Interviewer: The target is a polymerase nucleotidyl transferase domain-containing protein from Nitrospirota, possibly just one domain of it.

Target sequence: MEVKKTIDIQKLIKICRRHKINFLAIFGSYARGDYSEKSDLDLLIRFSEEVDDEITLLDFVGIEQELSEELQVKVDLLTEDSISPYIKKYIMDDLKVIYNEG

Starting antibody Fv, with heavy (HC) and light (LC) chains each numbered sequentially: VH: EVKLVESGGGLVKPGGSLKLSCAASGFTSKLGLWSWVRQTPEKRLEWVVSIIDESNIYYLDSVKGRFTVSRDNARNILYLQMTSLRSEDTAMYFCAREQQGYSKDSYAALVWGAGTSVTVSS VL: DVLMTQTPLSLPVSLGDQASISCRSSQTLLYDDGNSYLDWFLQKPGQSPKLLIYKASNRASGVPDRFSGSGSGTDFTLKISRVEAEDLGVYYCFQNLELPRTFGGGTKLEIK

Co-folded model of the target and the binder:
Amino acid sequence: MEVKKTIDIQKLIKICRRHKINFLAIFGSYARGDYSEKSDLDLLIRFSEEVDDEITLLDFVGIEQELSEELQVKVDLLTEDSISPYIKKYIMDDLKVIYNEG
Amino acid sequence: EVKLVESGGGLVKPGGSLKLSCAASGFTSKLGLWSWVRQTPEKRLEWVVSIIDESNIYYLDSVKGRFTVSRDNARNILYLQMTSLRSEDTAMYFCAREQQGYSKDSYAALVWGAGTSVTVSS
Amino acid sequence: DVLMTQTPLSLPVSLGDQASISCRSSQTLLYDDGNSYLDWFLQKPGQSPKLLIYKASNRASGVPDRFSGSGSGTDFTLKISRVEAEDLGVYYCFQNLELPRTFGGGTKLEIK
Repeated sequence: MEVKKTIDIQKLIKICRRHKINFLAIFGSYARGDYSEKSDLDLLIRFSEEVDDEITLLDFVGIEQELSEELQVKVDLLTEDSISPYIKKYIMDDLKVIYNEG
Repeated sequence: EVKLVESGGGLVKPGGSLKLSCAASGFTSKLGLWSWVRQTPEKRLEWVVSIIDESNIYYLDSVKGRFTVSRDNARNILYLQMTSLRSEDTAMYFCAREQQGYSKDSYAALVWGAGTSVTVSS
Repeated sequence: DVLMTQTPLSLPVSLGDQASISCRSSQTLLYDDGNSYLDWFLQKPGQSPKLLIYKASNRASGVPDRFSGSGSGTDFTLKISRVEAEDLGVYYCFQNLELPRTFGGGTKLEIK
């Protein structure tokens, strides 16, 4: 019996809340359950309105790196408001919402 | 800091083959349309092919069956295998990829390489 | 496919003039988020296209405020309030809503 590495969801939530992320969802292979050790953890997020105007590229990359290090998986981080309509449609096929507070 | 570098263009005779490569660096996400766009001698821009993954590939009708796109995510390289080349395939071939935004005020920007020239001539 | 029609095809100007370029799409580019997914690019000789305007009216980073975009749905306009030599080249409109993504035929901005 093989045990797949699972994501520490509570740690994921804690880090995201500290950065004022009020919407968090998983998509891609982790949402479908067909991931491997090499698979990225694909996350879709939204920052709270109070923070969104202040986020810089450096902040964003820093959050992605923190998540990757703490969860020991490569994180691919996307914001809901900044993706193209076609990519948004592509993501929605397998989206699993973790929390939505706004 | 984001960069696309194309290579593999050249002069070939009709019916010949070429393989183009596009090396990417500095992109924050693997997700986004990654494309080959060509500019004809008449300066018309044509969207030749776009790929998200192996199941989401969209070819220009005139190249279907002759061109094959693939991507190597580990090496961050996009390929275009061209076969049965015709004179109308003569163009500057650009690699283009969406750089995803990171906030409400940013935008998924299309980043272009400098292009690689393909000439199909007898 | 969404057909993009640009006018004029050639736009001769004197430096300091205002320039105006029109783009019309064969179907609406307005998405349910309230944005029209119409971009403008400038291609200078020997260069790849560079983004000027996204979502109809938003200037890309580093683009001077003499460039402005307007319009919604199917009819769009790019204006340059005072043309400078660095603005010369070919302007393309581009729809970023439907696949295949499509370009207008281009407008060459050149000195008369």

Designer: All structures and binding effects here are computed predictions, not laboratory measurements.

Interviewer: The first trial is HC Ser106 to Ala. What happens?

Designer: The ranking is essentially unchanged, so the start remains the working design. Either side chain in this CDR-H3 position only grazes target Ser82, suggesting that the hydroxyl contributes little.

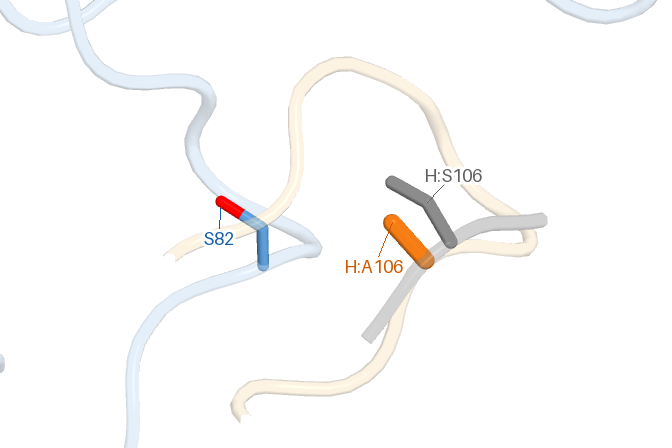
HC Ser106 to Ala beside target Ser82, with the old side chain gray, the new one orange and target residues blue. Each close-up shows one of several predicted models, with close polar atoms joined by dashes; a bond that most other predictions lack is treated as absent in the text.

Interviewer: What about HC Tyr107 to Gln with HC Ala108 to Ser?

Designer: The predicted effect is neutral, and the pair is set aside. Gln107 loses tyrosine's faint contact with target Ser82, and Ser108 lacks alanine's backbone hydrogen bond to that residue. Neither polar group finds a steady partner in this setting.

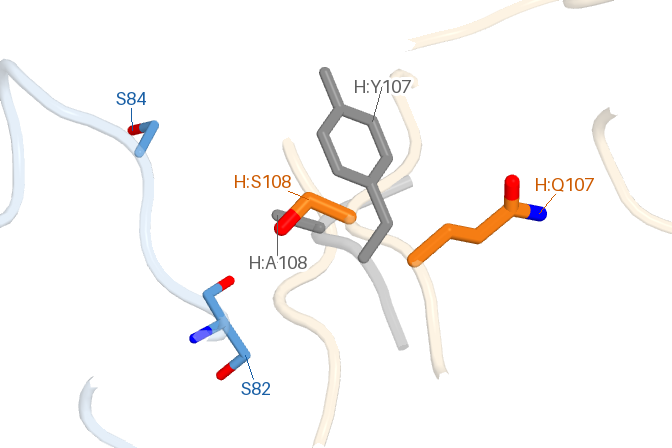
HC Tyr107 to Gln and Ala108 to Ser, with target Ser82 and Ser84.

Interviewer: And LC Tyr31 to Phe with LC Tyr37 to Lys?

Designer: That ranks about level, so both tyrosines stay. These CDR-L1 positions rest against target Pro85 before and after, and Phe31 also reaches target Lys88. The proline seems to accept lysine's hydrocarbon stem as well as a ring.

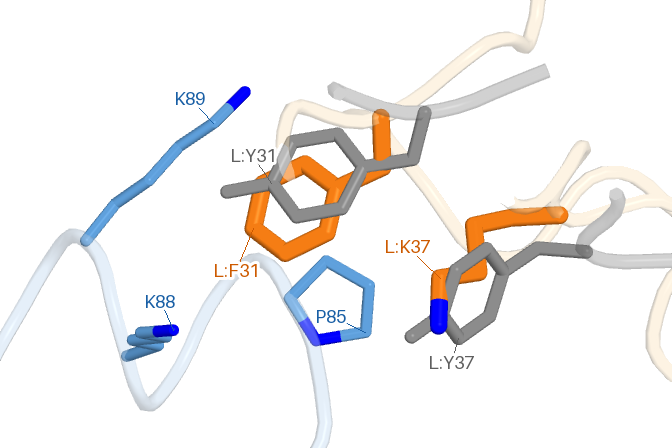
LC Tyr31 to Phe and Tyr37 to Lys, with target Pro85, Lys88 and Lys89.

Interviewer: How do HC Asp53 to Glu and HC Ser103 to Arg fare together?

Designer: The calculation has no preference, and neither is kept. Arg103 hydrogen-bonds to the target backbone at Asp53 and Ile55, where serine made little contact. In CDR-H2, Glu53 preserves the bond to target Tyr90 but approaches the like-charged target Asp42, while HC Leu31 loses some packing. Gains and costs may cancel.

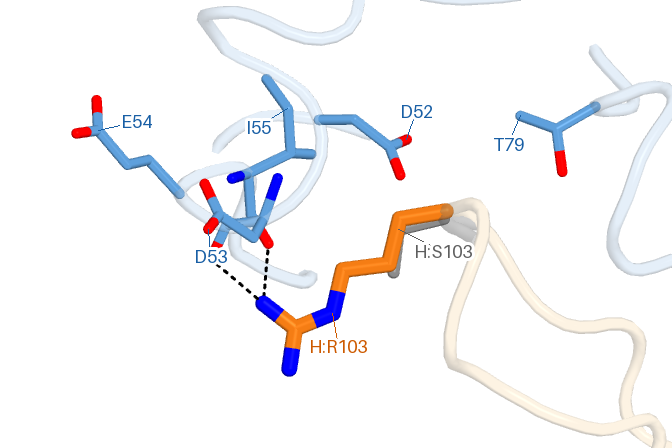
HC Ser103 to Arg, with target Asp52, Asp53, Glu54, Ile55 and Thr79.

Interviewer: What does HC Ala108 to Ile do?

Designer: Expected affinity is about the same, so alanine stays. Isoleucine lies against the target loop from Ser82 to Ser84 but gives up alanine's backbone bond to Ser82. Extra bulk apparently just trades one interaction for another.

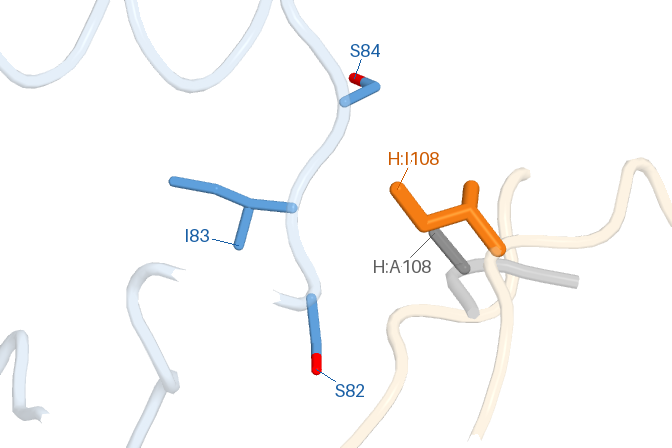
HC Ala108 to Ile, with target Ser82, Ile83 and Ser84.

Interviewer: Next is HC Leu33 to Asn with LC Tyr37 to Arg.

Designer: This is expected to be a weaker binder and is dropped. Leu33, in CDR-H1, sits against target Tyr86, which the polar asparagine hardly reaches. Arg37 still meets target Pro85, but LC Leu97 loses that contact. Reduced hydrophobic cover on this helix is a plausible cause, though neither mutation is isolated.

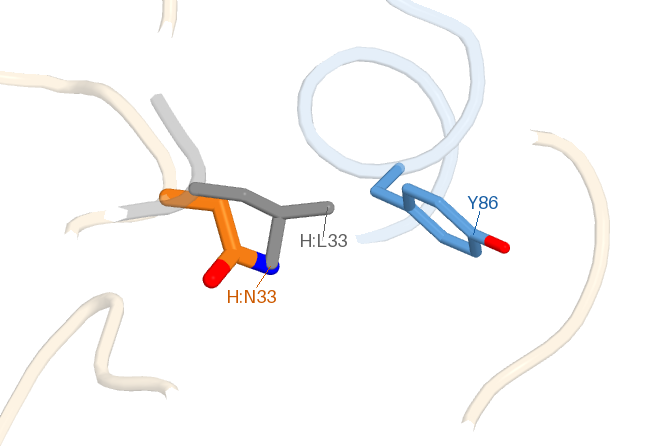
HC Leu33 to Asn, with target Tyr86.

Interviewer: What about HC Asp105 to Lys?

Designer: The predicted effect is positive, and this becomes the working design. The aspartate in CDR-H3 lay close to target Asp53, putting negative charges together. Lysine only brushes that residue, so the benefit probably comes from relieving repulsion beside an acidic patch.

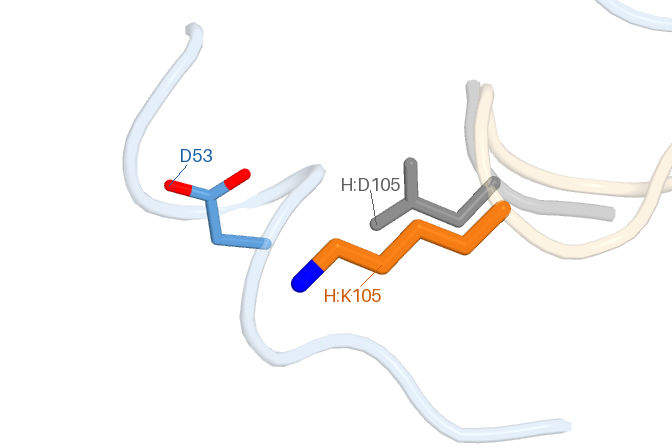
HC Asp105 to Lys, with target Asp53.

Interviewer: And HC Ile52 to Leu with HC Gly101 to Leu?

Designer: The pair ranks lower and is discarded. Leu52 contacts target Ile87 and Tyr90 just as isoleucine did. Leu101, however, loses glycine's backbone bonds to target Ser82, and neighboring HC Tyr102 slips off target Ile55 and Thr56. A bulky residue may distort CDR-H3 here, though the mutations are not separated.

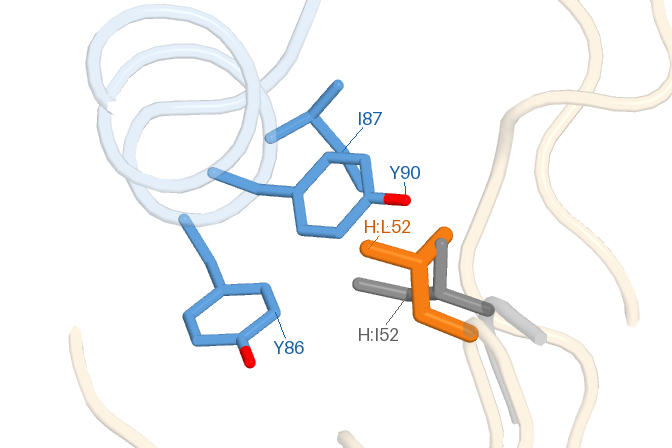
HC Ile52 to Leu, with target Tyr86, Ile87 and Tyr90.

Interviewer: How about HC Leu31 to Ser with HC Gly101 to Ser?

Designer: It is strongly disfavored by the calculation, so the working design stands. Leu31 covered target Phe27 and Leu78. Serine keeps the Leu78 contact and hydrogen-bonds to target Asp76, but leaves Phe27. Ser101 still bonds to target Ser82 and adds Thr79. I suspect the new polar bonds cannot replace hydrophobic burial, but losing glycine could also contribute.

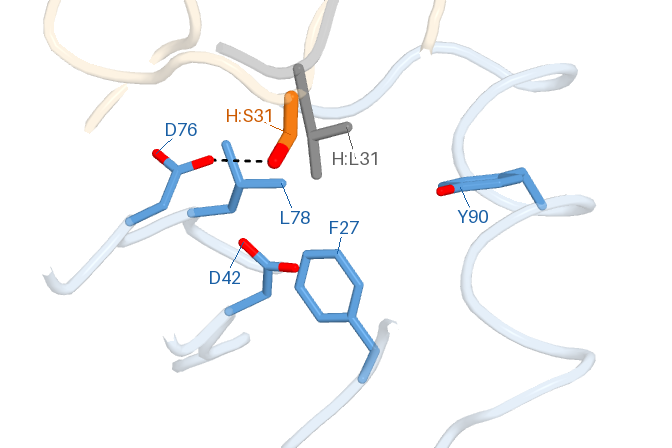
HC Leu31 to Ser, with target Phe27, Asp42, Asp76, Leu78 and Tyr90.

Interviewer: What follows from HC Ser106 to Leu with LC Arg101 to Val?

Designer: No real shift in ranking, and neither is adopted. Leu106 remains at the fringe of target Ser82, while Val101 in CDR-L3 leans on target Tyr86 as arginine did. That contact does not appear to need a charge.

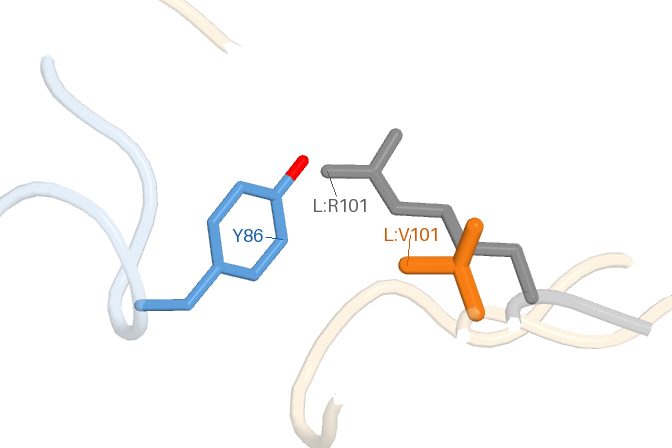
LC Arg101 to Val, with target Tyr86.

Interviewer: Now HC Tyr107 to Gln and HC Ala108 to Ser return, with HC Lys105 present.

Designer: This time they are expected to enhance affinity, and both join the working design. The old residues were only in marginal contact. Gln107 now hydrogen-bonds to the backbone of target Asp81, and Ser108 to the backbone of Ser82 and Ser84. Polar groups suit a loop with available backbone atoms. Since the pair was neutral earlier, Lys105 may help it settle into place.

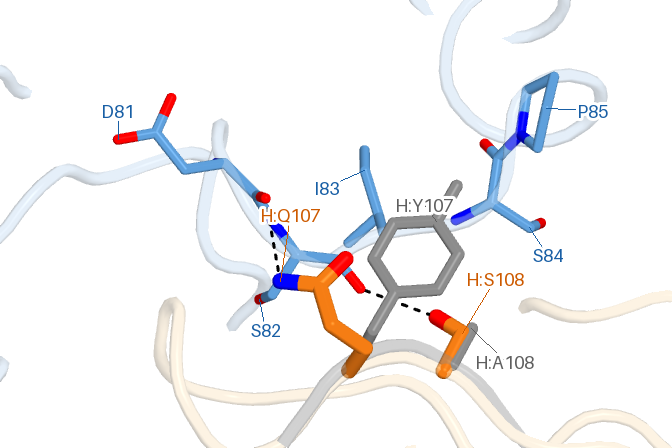
HC Tyr107 to Gln and Ala108 to Ser, with the target stretch from Asp81 to Pro85.

Interviewer: What does HC Thr28 to Ser change?

Designer: Little in predicted affinity, so threonine stays. This CDR-H1 residue skims target Leu57, Glu64 and Asp76, and serine skims only Glu64. The methyl group seems too peripheral to matter.

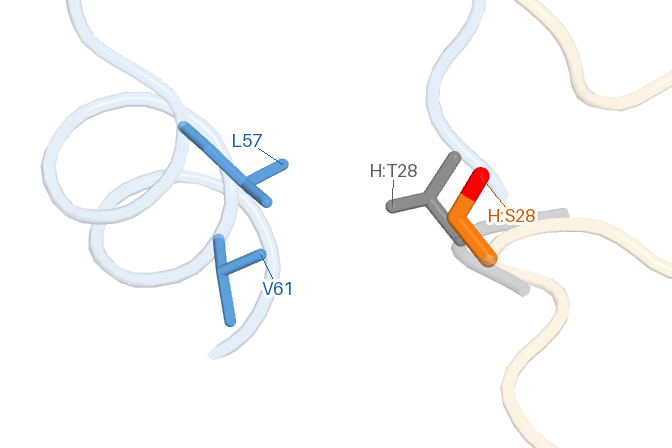
HC Thr28 to Ser, with target Leu57 and Val61.

Interviewer: And HC Asp53 to Asn?

Designer: It ranks alongside the working design and is not kept. Asparagine retains the hydrogen bond to target Tyr90, with less packing. Aspartate, glutamate and asparagine all make that bond, so a polar partner seems sufficient.

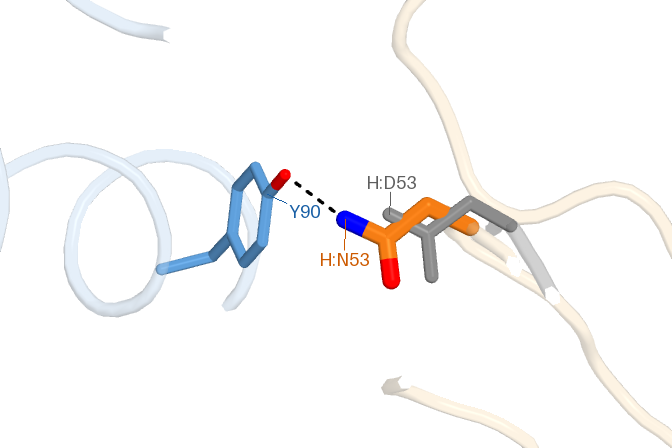
HC Asp53 to Asn, with target Tyr90.

Interviewer: How does LC Leu99 to Met do?

Designer: The calculation is indifferent, and leucine remains. Both hydrophobic side chains lie against target Tyr86 from CDR-L3, so they appear interchangeable.

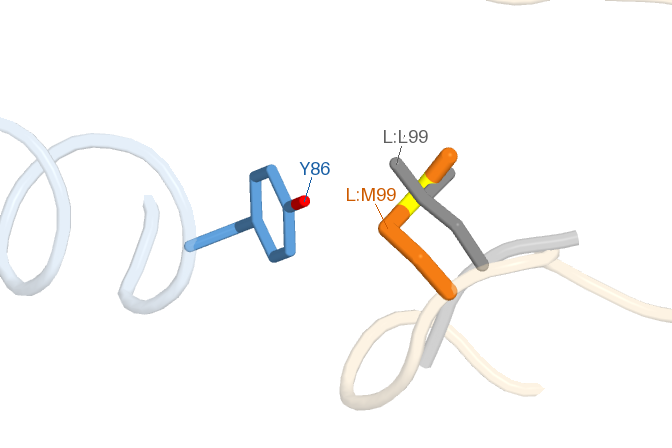
LC Leu99 to Met, with target Tyr86.

Interviewer: What about HC Glu98 to Ser with LC Leu97 to Ile?

Designer: They are expected to reduce affinity and are left out. Glu98 in CDR-H3 hydrogen-bonds to target Ser84. The shorter serine loses that bond, and HC Gln100 loses its own to the Ser84 backbone. Ile97 sits more firmly on target Pro85 than leucine did, so the polar losses are the likelier cause, though the pairing prevents certainty.

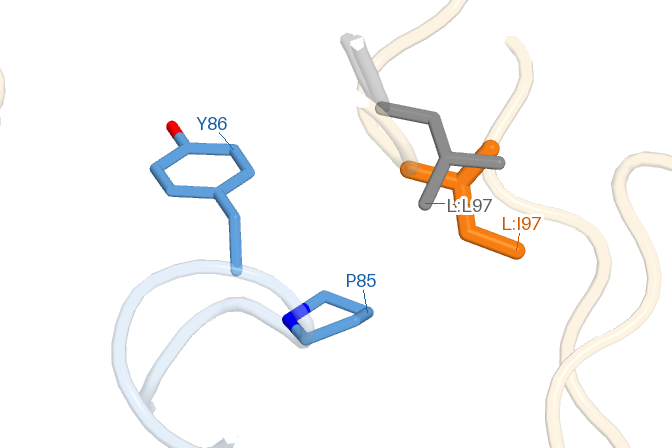
LC Leu97 to Ile, with target Pro85 and Tyr86.

Interviewer: And HC Ser29 to Lys?

Designer: It is favored by the calculation and carried forward. Serine in CDR-H1 bonded to target Asp76. Lysine instead forms a salt bridge with target Glu64, bonds to the Leu77 backbone and lays its stem against Leu78. Its length and charge seem to suit this mixed acidic and hydrophobic surface. HC Leu31 also regains target Ile87, Tyr90 and Ile91, although HC Lys30 loses its salt bridges to target Asp42 and Asp76.

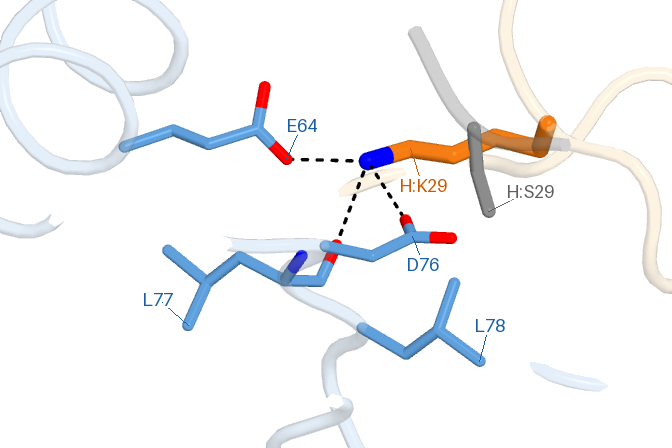
HC Ser29 to Lys, with target Glu64, Asp76, Leu77 and Leu78.

Interviewer: What happens with HC Asn56 to Gln and HC Tyr102 to Phe?

Designer: The predicted effect is negligible, so neither is retained. Gln56 meets target Tyr90 as asparagine did. Phe102 loses tyrosine's bond to the target Leu57 backbone but still nestles against Ile55, Thr56, Leu57 and Phe60. The ring probably matters more than the hydroxyl.

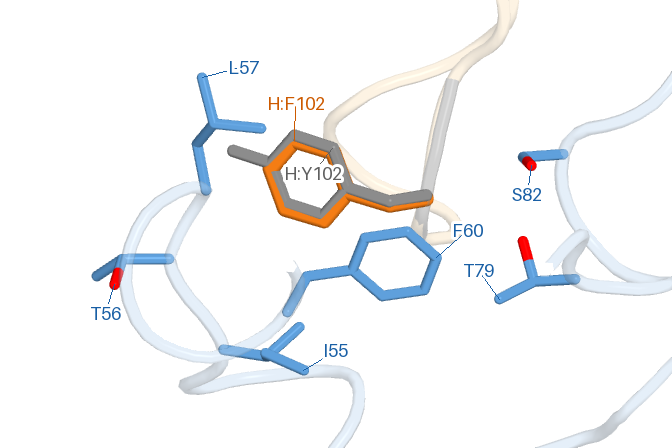
HC Tyr102 to Phe, with target Ile55, Thr56, Leu57, Phe60, Thr79 and Ser82.

Interviewer: And HC Ser106 to Ala with LC Arg101 to Tyr?

Designer: This is expected to be a stronger binder and becomes the working design. Ala106 grazes target Ser82, like serine. Arg101 was hydrogen-bonding to and packing against target Tyr86, whereas Tyr101 hardly meets it, and HC Glu98 loses its Tyr86 contacts too. The contacts do not explain the gain. Ala106 alone was neutral earlier, which hints at Tyr101, but the background has since changed.

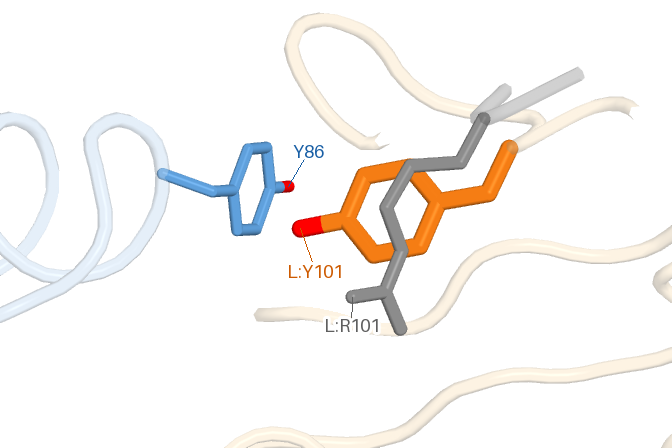
LC Arg101 to Tyr, with target Tyr86.

Interviewer: Which design is best overall?

Designer: That one. It ranks far higher than the start, with a confidently predicted interface. It carries HC Ser29 to Lys, Asp105 to Lys, Ser106 to Ala, Tyr107 to Gln and Ala108 to Ser, plus LC Arg101 to Tyr.

Final sequence: VH: EVKLVESGGGLVKPGGSLKLSCAASGFTKKLGLWSWVRQTPEKRLEWVVSIIDESNIYYLDSVKGRFTVSRDNARNILYLQMTSLRSEDTAMYFCAREQQGYSKKAQSALVWGAGTSVTVSS VL: DVLMTQTPLSLPVSLGDQASISCRSSQTLLYDDGNSYLDWFLQKPGQSPKLLIYKASNRASGVPDRFSGSGSGTDFTLKISRVEAEDLGVYYCFQNLELPYTFGGGTKLEIK

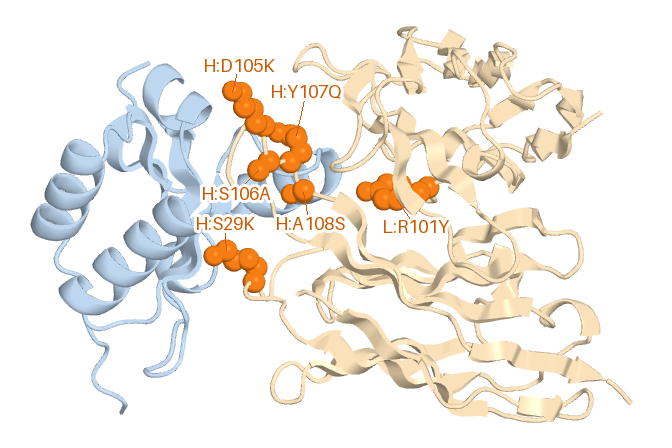
The whole final complex, with the target pale blue, the binder pale orange and side chains that differ from the start as orange spheres.

Interviewer: So what does this target want from a binder?

Designer: The predictions favor hydrophobic cover for target Phe27 and the helix from Pro85 to Ile91, supplied by HC Leu31, Leu33 and Ile52 and by LC Tyr31, Tyr37, Leu97 and Leu99. An aromatic ring at HC 102 fits the patch around target Leu57 and Phe60, and a polar residue at HC 53 pairs with target Tyr90.

They also favor hydrogen bonds to the target loop from Asp81 to Ser84, through HC Glu98, Gly101, Gln107 and Ser108. Lysine suits HC 29, reaching target Glu64, and HC 105, beside target Asp53. Tyrosine at LC 101 with alanine at HC 106 is favored for unclear reasons.

Avoid a negative charge at HC 105. Small polar replacements for HC Leu31 or Leu33, shortening HC Glu98 and adding a side chain at HC Gly101 also look unfavorable in the predictions, though each appears only alongside another mutation.